# Designing a minibinder against CynR, swap by swap

The target is the HTH-type transcriptional regulator CynR.

Target sequence: MELKHMIYFIEIVKTGSMTKASEKLYISQPTISKLLRDLEAELGMELFDRHKRQMVLTDAGKAFLQQAKEIVRLYENLPTEMNNLLGMKQGHIKIGLPPIMNVRLFIHTLGEFHESYPDISFELLESGSKRIEESIINDEVDVGITVLPTDTDTFHQFFLLEEQLKLLVPRSHKFADREKVSLIELKDDDFILFSEDFILNDRITEACKTAGFIPKVIAESSQWYFIEQMITASLGVSILPASIIDTLKEDVVSIEIADPSILWQLAIIWKKNSYTTFVTKEWLKFMQEQLMFKDGKK

Starting binder sequence: SRELAFLAKVIRTFDEFRRFFGDPDRPLLYGNVNVRDDTATVIMDASGVRIVYRLPGEPEREIRLTRDEFDEIARRL

This is the structural model for those sequences.
């Protein structure tokens, strides 16, 4: 079993097609098909379910995929890690984040880190907050930003911020002049929420249920600025993090939700018991130091 | 008890966090641990270790440990 067998297998899974994988790898379809059969023969196990017309993994295929991704990642990182022993300070960091955070401070800290490490590049991969943990497990990203709590047996976590969720209404809304509302007062309103891919949706829905009602959701979006536009058009109300509200440019009204307030916390997470590259570890150290200085601690 | 189980988890989690960075005696370390509805903040500096936590429906509480006390407790966990 050679490394190329793992690379080819990963590509077949990624594309869902032997033909597409062979095209991307610049080899013939008969070649990749033979390599897959040779791999399965060596393992004594089928990695794809032969009873399916589509490329569907067996349980063995899923287990092999996880191991193969880790081995390929370690192999591909090895030259860079060796060069970092010589002081080259180079590499690439993949960061998963949801589009529901105010990224201004985060991006500023990336800029400051890059000044110290000019040969490091970043890739920011946006996805729904529920998918961040999976993306780390599947080696699609090196680190992720997500909503606490996380599985502390699986992930290290580094706290970024805590903030309050606030109600957004159009200026014409009956509560537009209020300083505070309780959730139950919103039972008859039409809600515009982030899609079900986001922990924010669950948080709001569960808070409403605890308050005694099921919110009537008339629209969902994965983008806060689209939600802002729908509110401006008087389509409904929403609940968003305070930091996002502070960036809004349209003439919408924000109102405090109280008794109880709805809090949420963001953190950087990454896998325990897995190799972390030099540049990823240096970036995590930098982030921890930066937030401690910004918090006024010395 | 629930409180004792929570604090043990906090201490273990923070110990793993500080060891990840390769220098568990760094002058200032800061971490948060959330377990269900229980939250804690851990601050380790030159004066020792502070664990600030809140259980649902209870006031905020604080435990202060020396570094040696923290190290001993974490080692036993």
């Amino acid at each position: 079993m050679e490394l190329k067998h793992m690379i080819y297998f990963i590509e077949i899974v990624k594309t869902g097609s032997m033909t597409k994988a062979s095209e991307k790898l610049y080899i013939s379809q008969p070649t990749i098909s033979k390599l897959l059969r040779d791999l399965e023969a060596e393992l004594g196990m089928e990695l794809f379910d032969r009873h399916k017309r589509q490329m569907v993994l067996t349980d063995a295929g899923k287990a092999f995929l996880q191991q193969a991704k880790e081995i390929v990642r370690l192999y591909e990182n090895l030259p860079t890690e060796m060069n970092n022993l010589l002081g080259m300070k180079q590499g690439h960091i993949k960061i998963g984040l949801p589009p529901i955070m105010n990224v201004r401070l985060f991006i500023h800290t990336l800029g400051e880190f890059h000044e110290s490490y000019p040969d490091i590049s970043f890739e920011l991969l946006e996805s729904g907050s529920k998918r961040i943990e999976e993306s780390i497990i599947n080696d699609e990203v090196d680190v992720g930003i997500t909503v606490l709590p996380t599985d502390t047996d699986t992930f290290h976590q580094f706290f970024l911020l805590e903030e309050q969720l606030k109600l957004l209404v159009p200026r014409s809304h009956k509560f537009a002049d209020r300083e505070k509302v309780s959730l139950i007062e919103l039972k008859d309103d039409d809600f515009i929420l982030f899609s079900e891919d986001f922990i924010l949706n669950d948080r709001i829905t569960e808070a409403c249920k605890t308050a005694g009602f099921i919110p009537k959701v008339i629209a969902e979006s994965s983008q806060w600025y689209f939600i802002e536009q729908m509110i401006t058009a008087s389509l409904g109300v929403s609940i968003l993090p305070a930091s996002i509200i502070d960036t809004l440019k349209e003439d919408v009204v924000s109102i405090e939700i109280a008794d109880p307030s709805i809090l949420w916390q963001l953190a950087i997470i990454w896998k325990k018991n897995s190799y972390t590259t030099f540049v990823t570890k240096e970036w995590l150290k930098f982030m921890q130091e930066q937030l401690m200085f910004k918090d006024g601690k010395k | 008890s629930r409180e004792l189980a929570f604090l043990a988890k906090v201490i273990r989690t923070f110990d793993e966090f500080r060891r990840f960075f390769g220098d568990p005696d760094r002058p200032l370390l800061y971490g948060n641990v959330n377990v269900r509805d229980d939250t804690a903040t851990v601050i380790m500096d030159a004066s020792g270790v502070r664990i600030v936590y809140r259980l649902p429906g209870e006031p905020e509480r604080e435990i202060r440990l020396t570094r040696d006390e923290f190290d001993e407790i974490a080692r036993r966990l």

Every verdict on binding here, like every structure, comes from computation rather than measurement.

## The first helix and first strand

Q: The first round changes the binder's glutamate 16 to isoleucine and arginine 26 to histidine. Glu16 forms a salt bridge with target Lys272, while Arg26 forms one with target Glu289 and hydrogen-bonds to target Gln288. Does this pair strengthen the binder's predicted hold?

A: No, predicted binding gets weaker, and the starting design remains the incumbent. The variant cannot be placed reliably on the target. Giving up charged partners is a plausible cost, though the blame cannot be divided between the swaps.

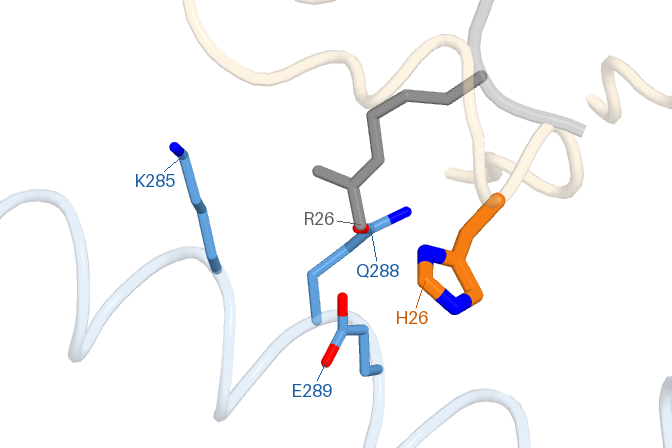
Arginine 26 to histidine, overlaid on the earlier pose, with the old side chain in gray, the new in orange, and target Lys285, Gln288 and Glu289 in blue. Only one of the repeated predictions is pictured each time, with dashes for its possible hydrogen bonds; the text counts only contacts that most of the models share.

Q: Binder Phe21, in the first helix, rests against target Leu284 and Lys285. Is the prediction a gain, a loss or no change from phenylalanine 21 to tryptophan?

A: A loss. No trustworthy bound structure emerges, but tryptophan's double ring may be too bulky to sit against this target helix.

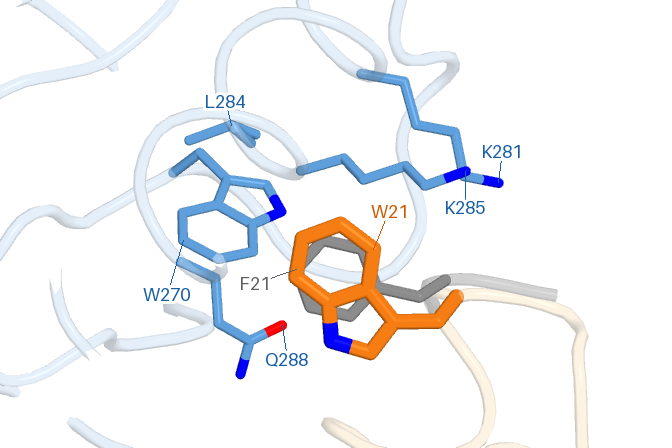
Phenylalanine 21 to tryptophan, with target Trp270, Lys281, Leu284, Lys285 and Gln288.

Q: In the binder's first strand, Asn32 makes a backbone hydrogen bond to target Gln157 and leans on target Phe159. How does asparagine 32 to glutamate look for binding?

A: Poor; predicted binding deteriorates. The new contacts are uncertain, though a longer, charged side chain may be ill suited to the nonpolar ring of target Phe159.

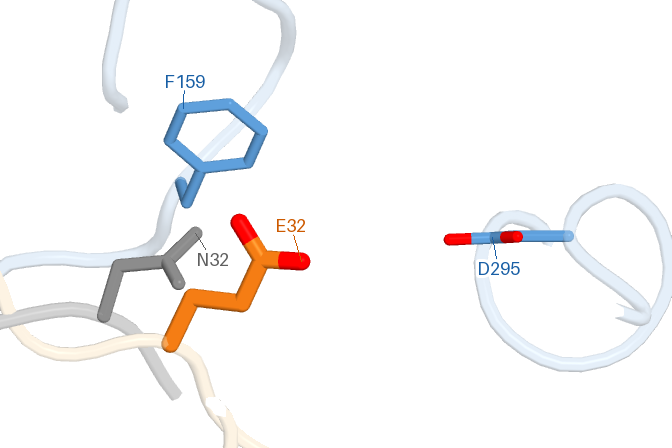
Asparagine 32 to glutamate, with target Phe159 and Asp295.

Q: Binder Phe21 touches target Leu284 and Lys285, while binder Leu28 meets target Met292 and makes a backbone hydrogen bond to target Gln288. After swapping phenylalanine 21 to tyrosine and leucine 28 to phenylalanine, does the modelled binder bind more or less avidly?

A: Less avidly, the prediction suggests, and its placement is unresolved. Both swaps add bulk, and tyrosine brings a hydroxyl that is costly to bury without a partner. Either could be responsible.

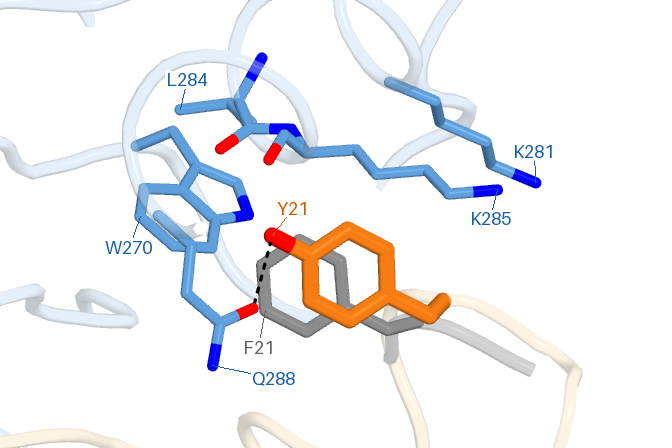
Phenylalanine 21 to tyrosine, with target Trp270, Lys281, Leu284, Lys285 and Gln288.

## Around the target's Pro149 and Thr152

Q: Val35 sits in a binder loop with no consistent target contact. Would the valine 35 to aspartate variant outcompete the incumbent for the target?

A: Yes, plausibly it would: predicted binding improves greatly, and this becomes the incumbent. Asp35 only grazes target Pro149, which hardly explains the gain. Elsewhere, binder Leu29 takes over from Leu28 both the backbone hydrogen bond to target Gln288 and the contact with target Met292. Binder Leu28 now lies against that glutamine, and binder Arg26 loses its hydrogen bond to it. The benefit may come from this reseating of the strand.

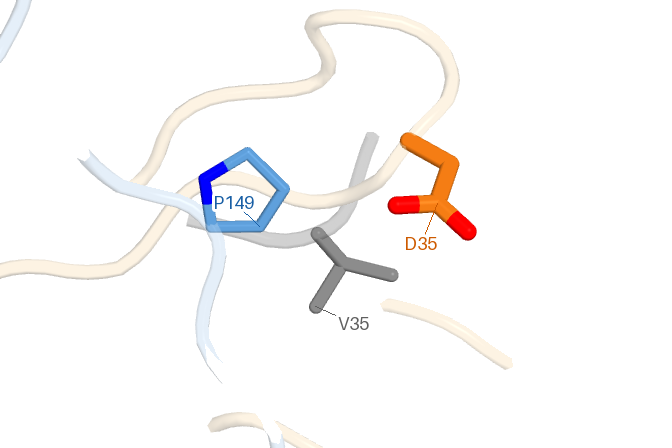
Valine 35 to aspartate near target Pro149, with the old binder overlaid on the new pose.

Q: Binder Thr13, in the first helix, rests on target Thr152, and binder Thr39, in the second strand, just brushes target Glu162 and Gln265. What would you expect threonine 13 to asparagine plus threonine 39 to methionine to do to binding strength, if anything?

A: Probably strengthen it, by a large predicted margin, so both swaps join the incumbent. Asn13 hydrogen-bonds to target Thr152 and Lys272, and Met39 settles against target Phe159 and Glu162, while binder Leu28 loses touch with target Gln288. An amide suits polar partners, and flexible methionine suits an aromatic neighbour, but neither swap can be credited alone.

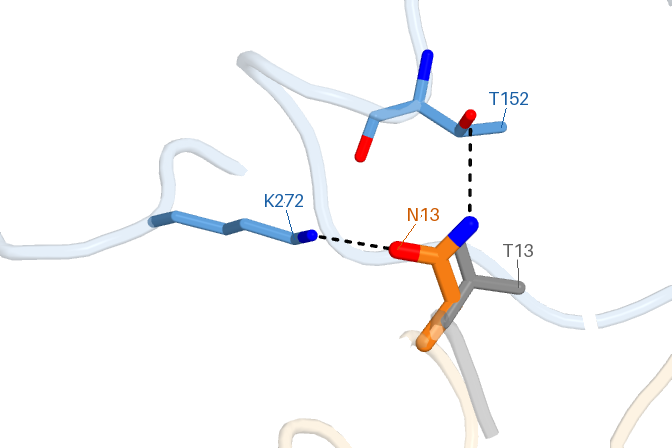
Threonine 13 to asparagine, with target Thr152 and Lys272.

## On and around the face that meets the target helix

Q: Binder Phe20 nestles among target His156, Trp270, Thr276, Lys281 and Leu284, with a backbone hydrogen bond to that lysine. Does phenylalanine 20 to methionine strengthen the predicted grip?

A: No, predicted binding gets much weaker, and the swap is dropped. There is no dependable pose to inspect, but methionine probably cannot fill this pocket as a flat, rigid ring does.

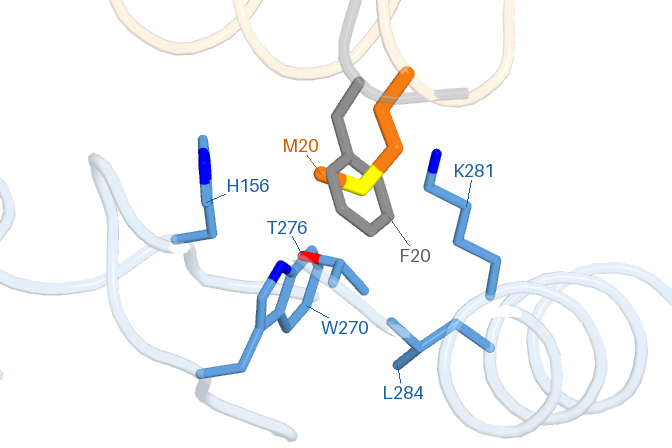
Phenylalanine 20 to methionine, with target His156, Trp270, Thr276, Lys281 and Leu284.

Q: Binder Leu29 lies against target Met292 and makes a backbone hydrogen bond to target Gln288. Gain, loss or no change from leucine 29 to arginine?

A: A large predicted loss, so the incumbent stands. Arg29 still touches target Met292 and adds a salt bridge to target Asp295, but the backbone bond disappears, as does binder Phe21's contact with target Gln288. The new charge pair apparently cannot make up for a less well seated strand.

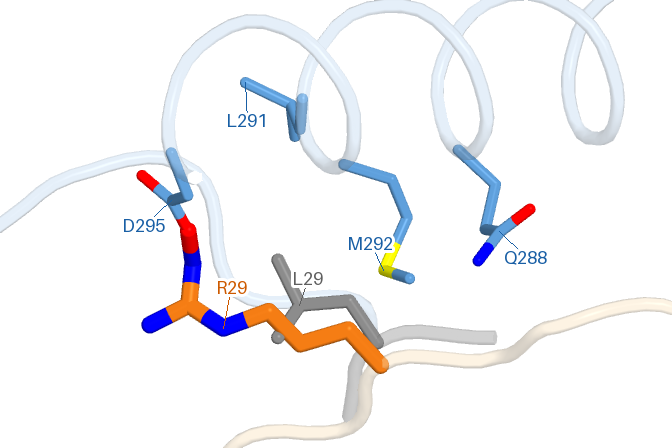
Leucine 29 to arginine, with target Gln288, Leu291, Met292 and Asp295.

Q: Arg19, in the binder's first helix, makes no lasting contact with the target. How does arginine 19 to aspartate look for binding?

A: Promising: predicted binding improves, and Asp19 is carried forward. It has no steady target partner either, so contacts do not explain the result. A longer-range effect of reversing the charge is one possibility.

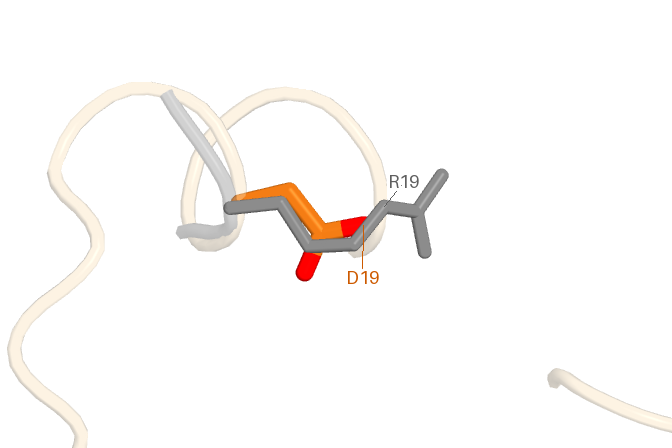
Arginine 19 to aspartate, with no target residue near enough to draw.

Q: Binder Glu16 pairs with target Lys272, and binder Phe20 occupies the pocket around target Trp270 and Leu284. After swapping glutamate 16 to alanine and phenylalanine 20 to tyrosine, is binding expected to be more or less avid?

A: Far less avid, by the prediction, and neither swap is kept. The bound arrangement is unclear. Alanine cannot form the salt bridge, and tyrosine's hydroxyl may crowd the pocket, but this round cannot separate the two effects.

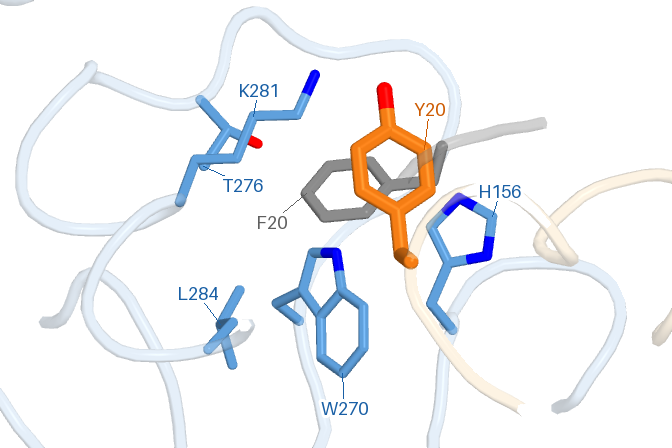
Phenylalanine 20 to tyrosine, overlaid on the earlier pose, with target His156, Trp270, Thr276, Lys281 and Leu284.

Q: This round combines leucine 29 to arginine with glutamate 72 to aspartate. Binder Leu29 engages target Gln288 and Met292, whereas Glu72, in the binder's second helix, has no regular target contact. Would the variant outcompete the incumbent?

A: No, it is predicted to lose by a wide margin. The pose shifts, with Arg29 touching target Met292 but lacking the backbone bond, and Asp72 finding no steady partner. Binder Phe17 parts from target Gln157 and binder Phe21 from target Trp270, although binder Arg26 escapes the like charge of target Lys285. Since Arg29 fares badly alone, it is the likelier cause.

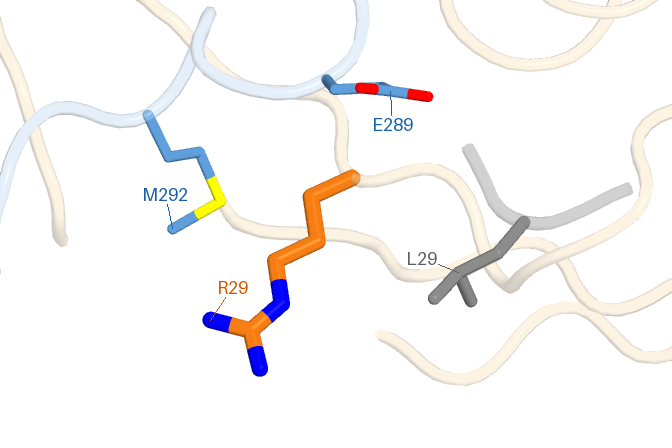
Leucine 29 to arginine beside target Glu289 and Met292, with the old binder overlaid on the new pose.

## The binder's loop, strand and helix

Q: Binder Asp35 only skims target Pro149. What would you expect aspartate 35 to leucine to do to binding strength, if anything?

A: Probably weaken it, according to the prediction, so Asp35 stays. Leu35 makes fuller contact with target Pro149, yet that does not translate into a gain. Aspartate beats both valine and leucine, suggesting that this loop prefers a polar or negative side chain to a greasy one.

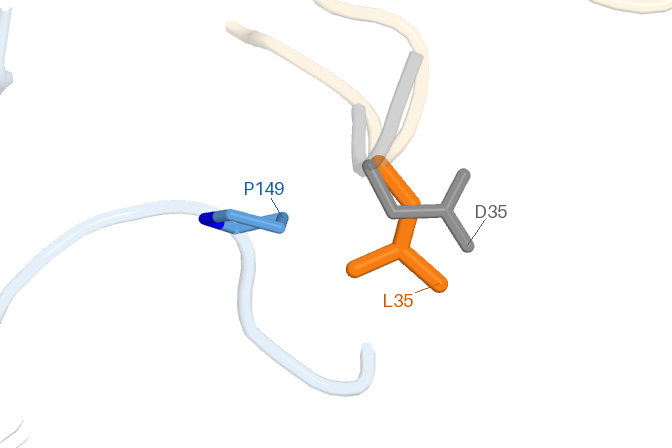
Aspartate 35 to leucine, with target Pro149.

Q: Binder Lys9, in the first helix, forms a salt bridge with target Asp153, and binder Leu29 meets target Gln288 and Met292. Do lysine 9 to arginine and leucine 29 to histidine strengthen the predicted hold?

A: No, predicted binding gets far weaker, and the incumbent stays. The binder adopts a different pose: Arg9 touches target Phe159 and pairs with target Glu162, while His29 lies against target Phe293. Both positions abandon their former partners, and either swap might drive the move.

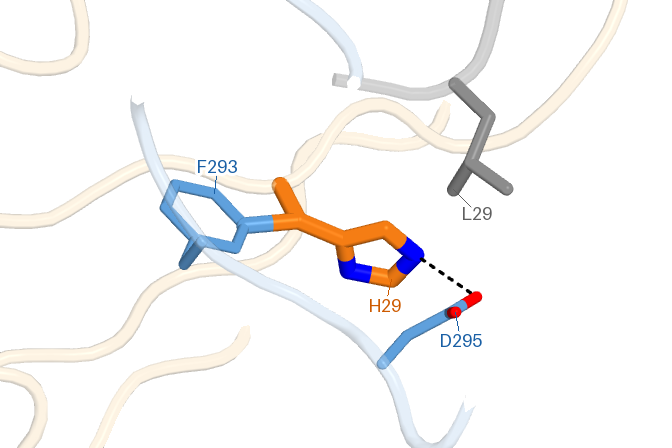
Leucine 29 to histidine beside target Phe293 and Asp295, with the old binder overlaid on the new pose.

Q: From the first helix, binder Phe17 presses against target Gln157, Phe158, Trp270 and Gln288. Gain, loss or no change from phenylalanine 17 to proline?

A: A large predicted loss, and Phe17 is retained. The variant has no reliable placement. Proline removes the aromatic ring and lacks the backbone NH that a helix needs, so it probably disturbs both packing and fold.

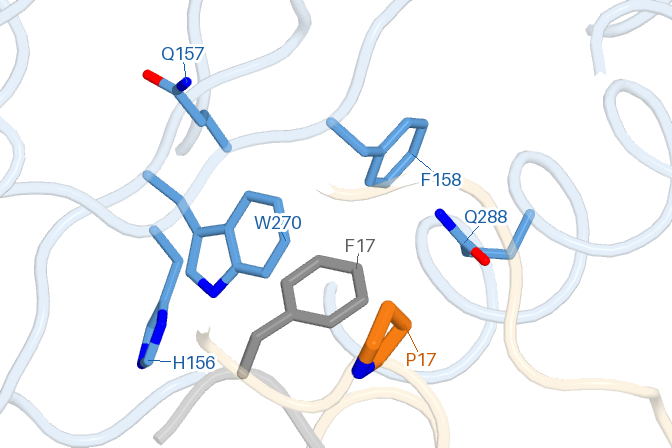
Phenylalanine 17 to proline, overlaid on the earlier pose, with target His156, Gln157, Phe158, Trp270 and Gln288.

## The whole interface

The best design carries threonine 13 to asparagine, arginine 19 to aspartate, valine 35 to aspartate and threonine 39 to methionine. It is predicted to bind far better than the start, with a confidently modelled interface.

Final binder sequence: SRELAFLAKVIRNFDEFRDFFGDPDRPLLYGNVNDRDDMATVIMDASGVRIVYRLPGEPEREIRLTRDEFDEIARRL

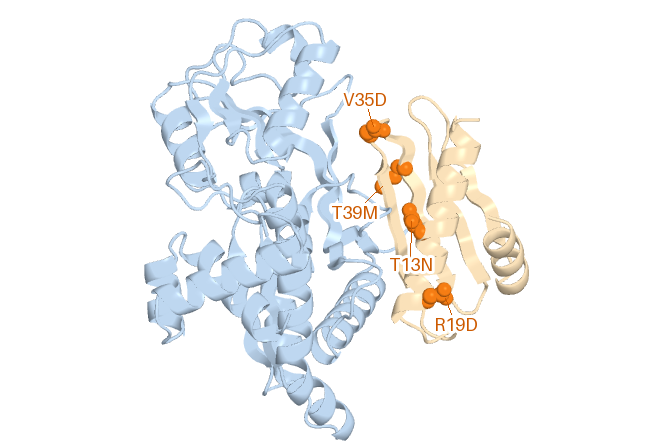
The final complex, with the target in pale blue, the binder in pale orange, and side chains that differ from the start as orange spheres.

The predictions favor a binder helix presenting Phe17, Phe20 and Phe21 to the surface around target Trp270. Polar partners flank this core: binder Lys9 pairs with target Asp153, binder Glu16 with target Lys272, and binder Arg26 with target Glu289. Binder Asn13 and Met39 are favored as a pair, offering hydrogen bonds to target Thr152 and Lys272 and nonpolar contact to target Phe159.

Along the binder's first strand, leucine is preferred at position 29, with its backbone bond to target Gln288. Binder Tyr30, Gly31 and Asn32 gather at target Gln157, and binder Val33 meets target Leu148 and Gln265. Aspartate is favored at binder positions 19 and 35 despite little or no direct contact.

The predictions argue against methionine at binder position 20, tryptophan at 21, proline at 17, arginine at 29, glutamate at 32 and greasy residues at 35. They favor preserving the aromatic core and the strand's backbone bonds over adding a salt bridge at their expense.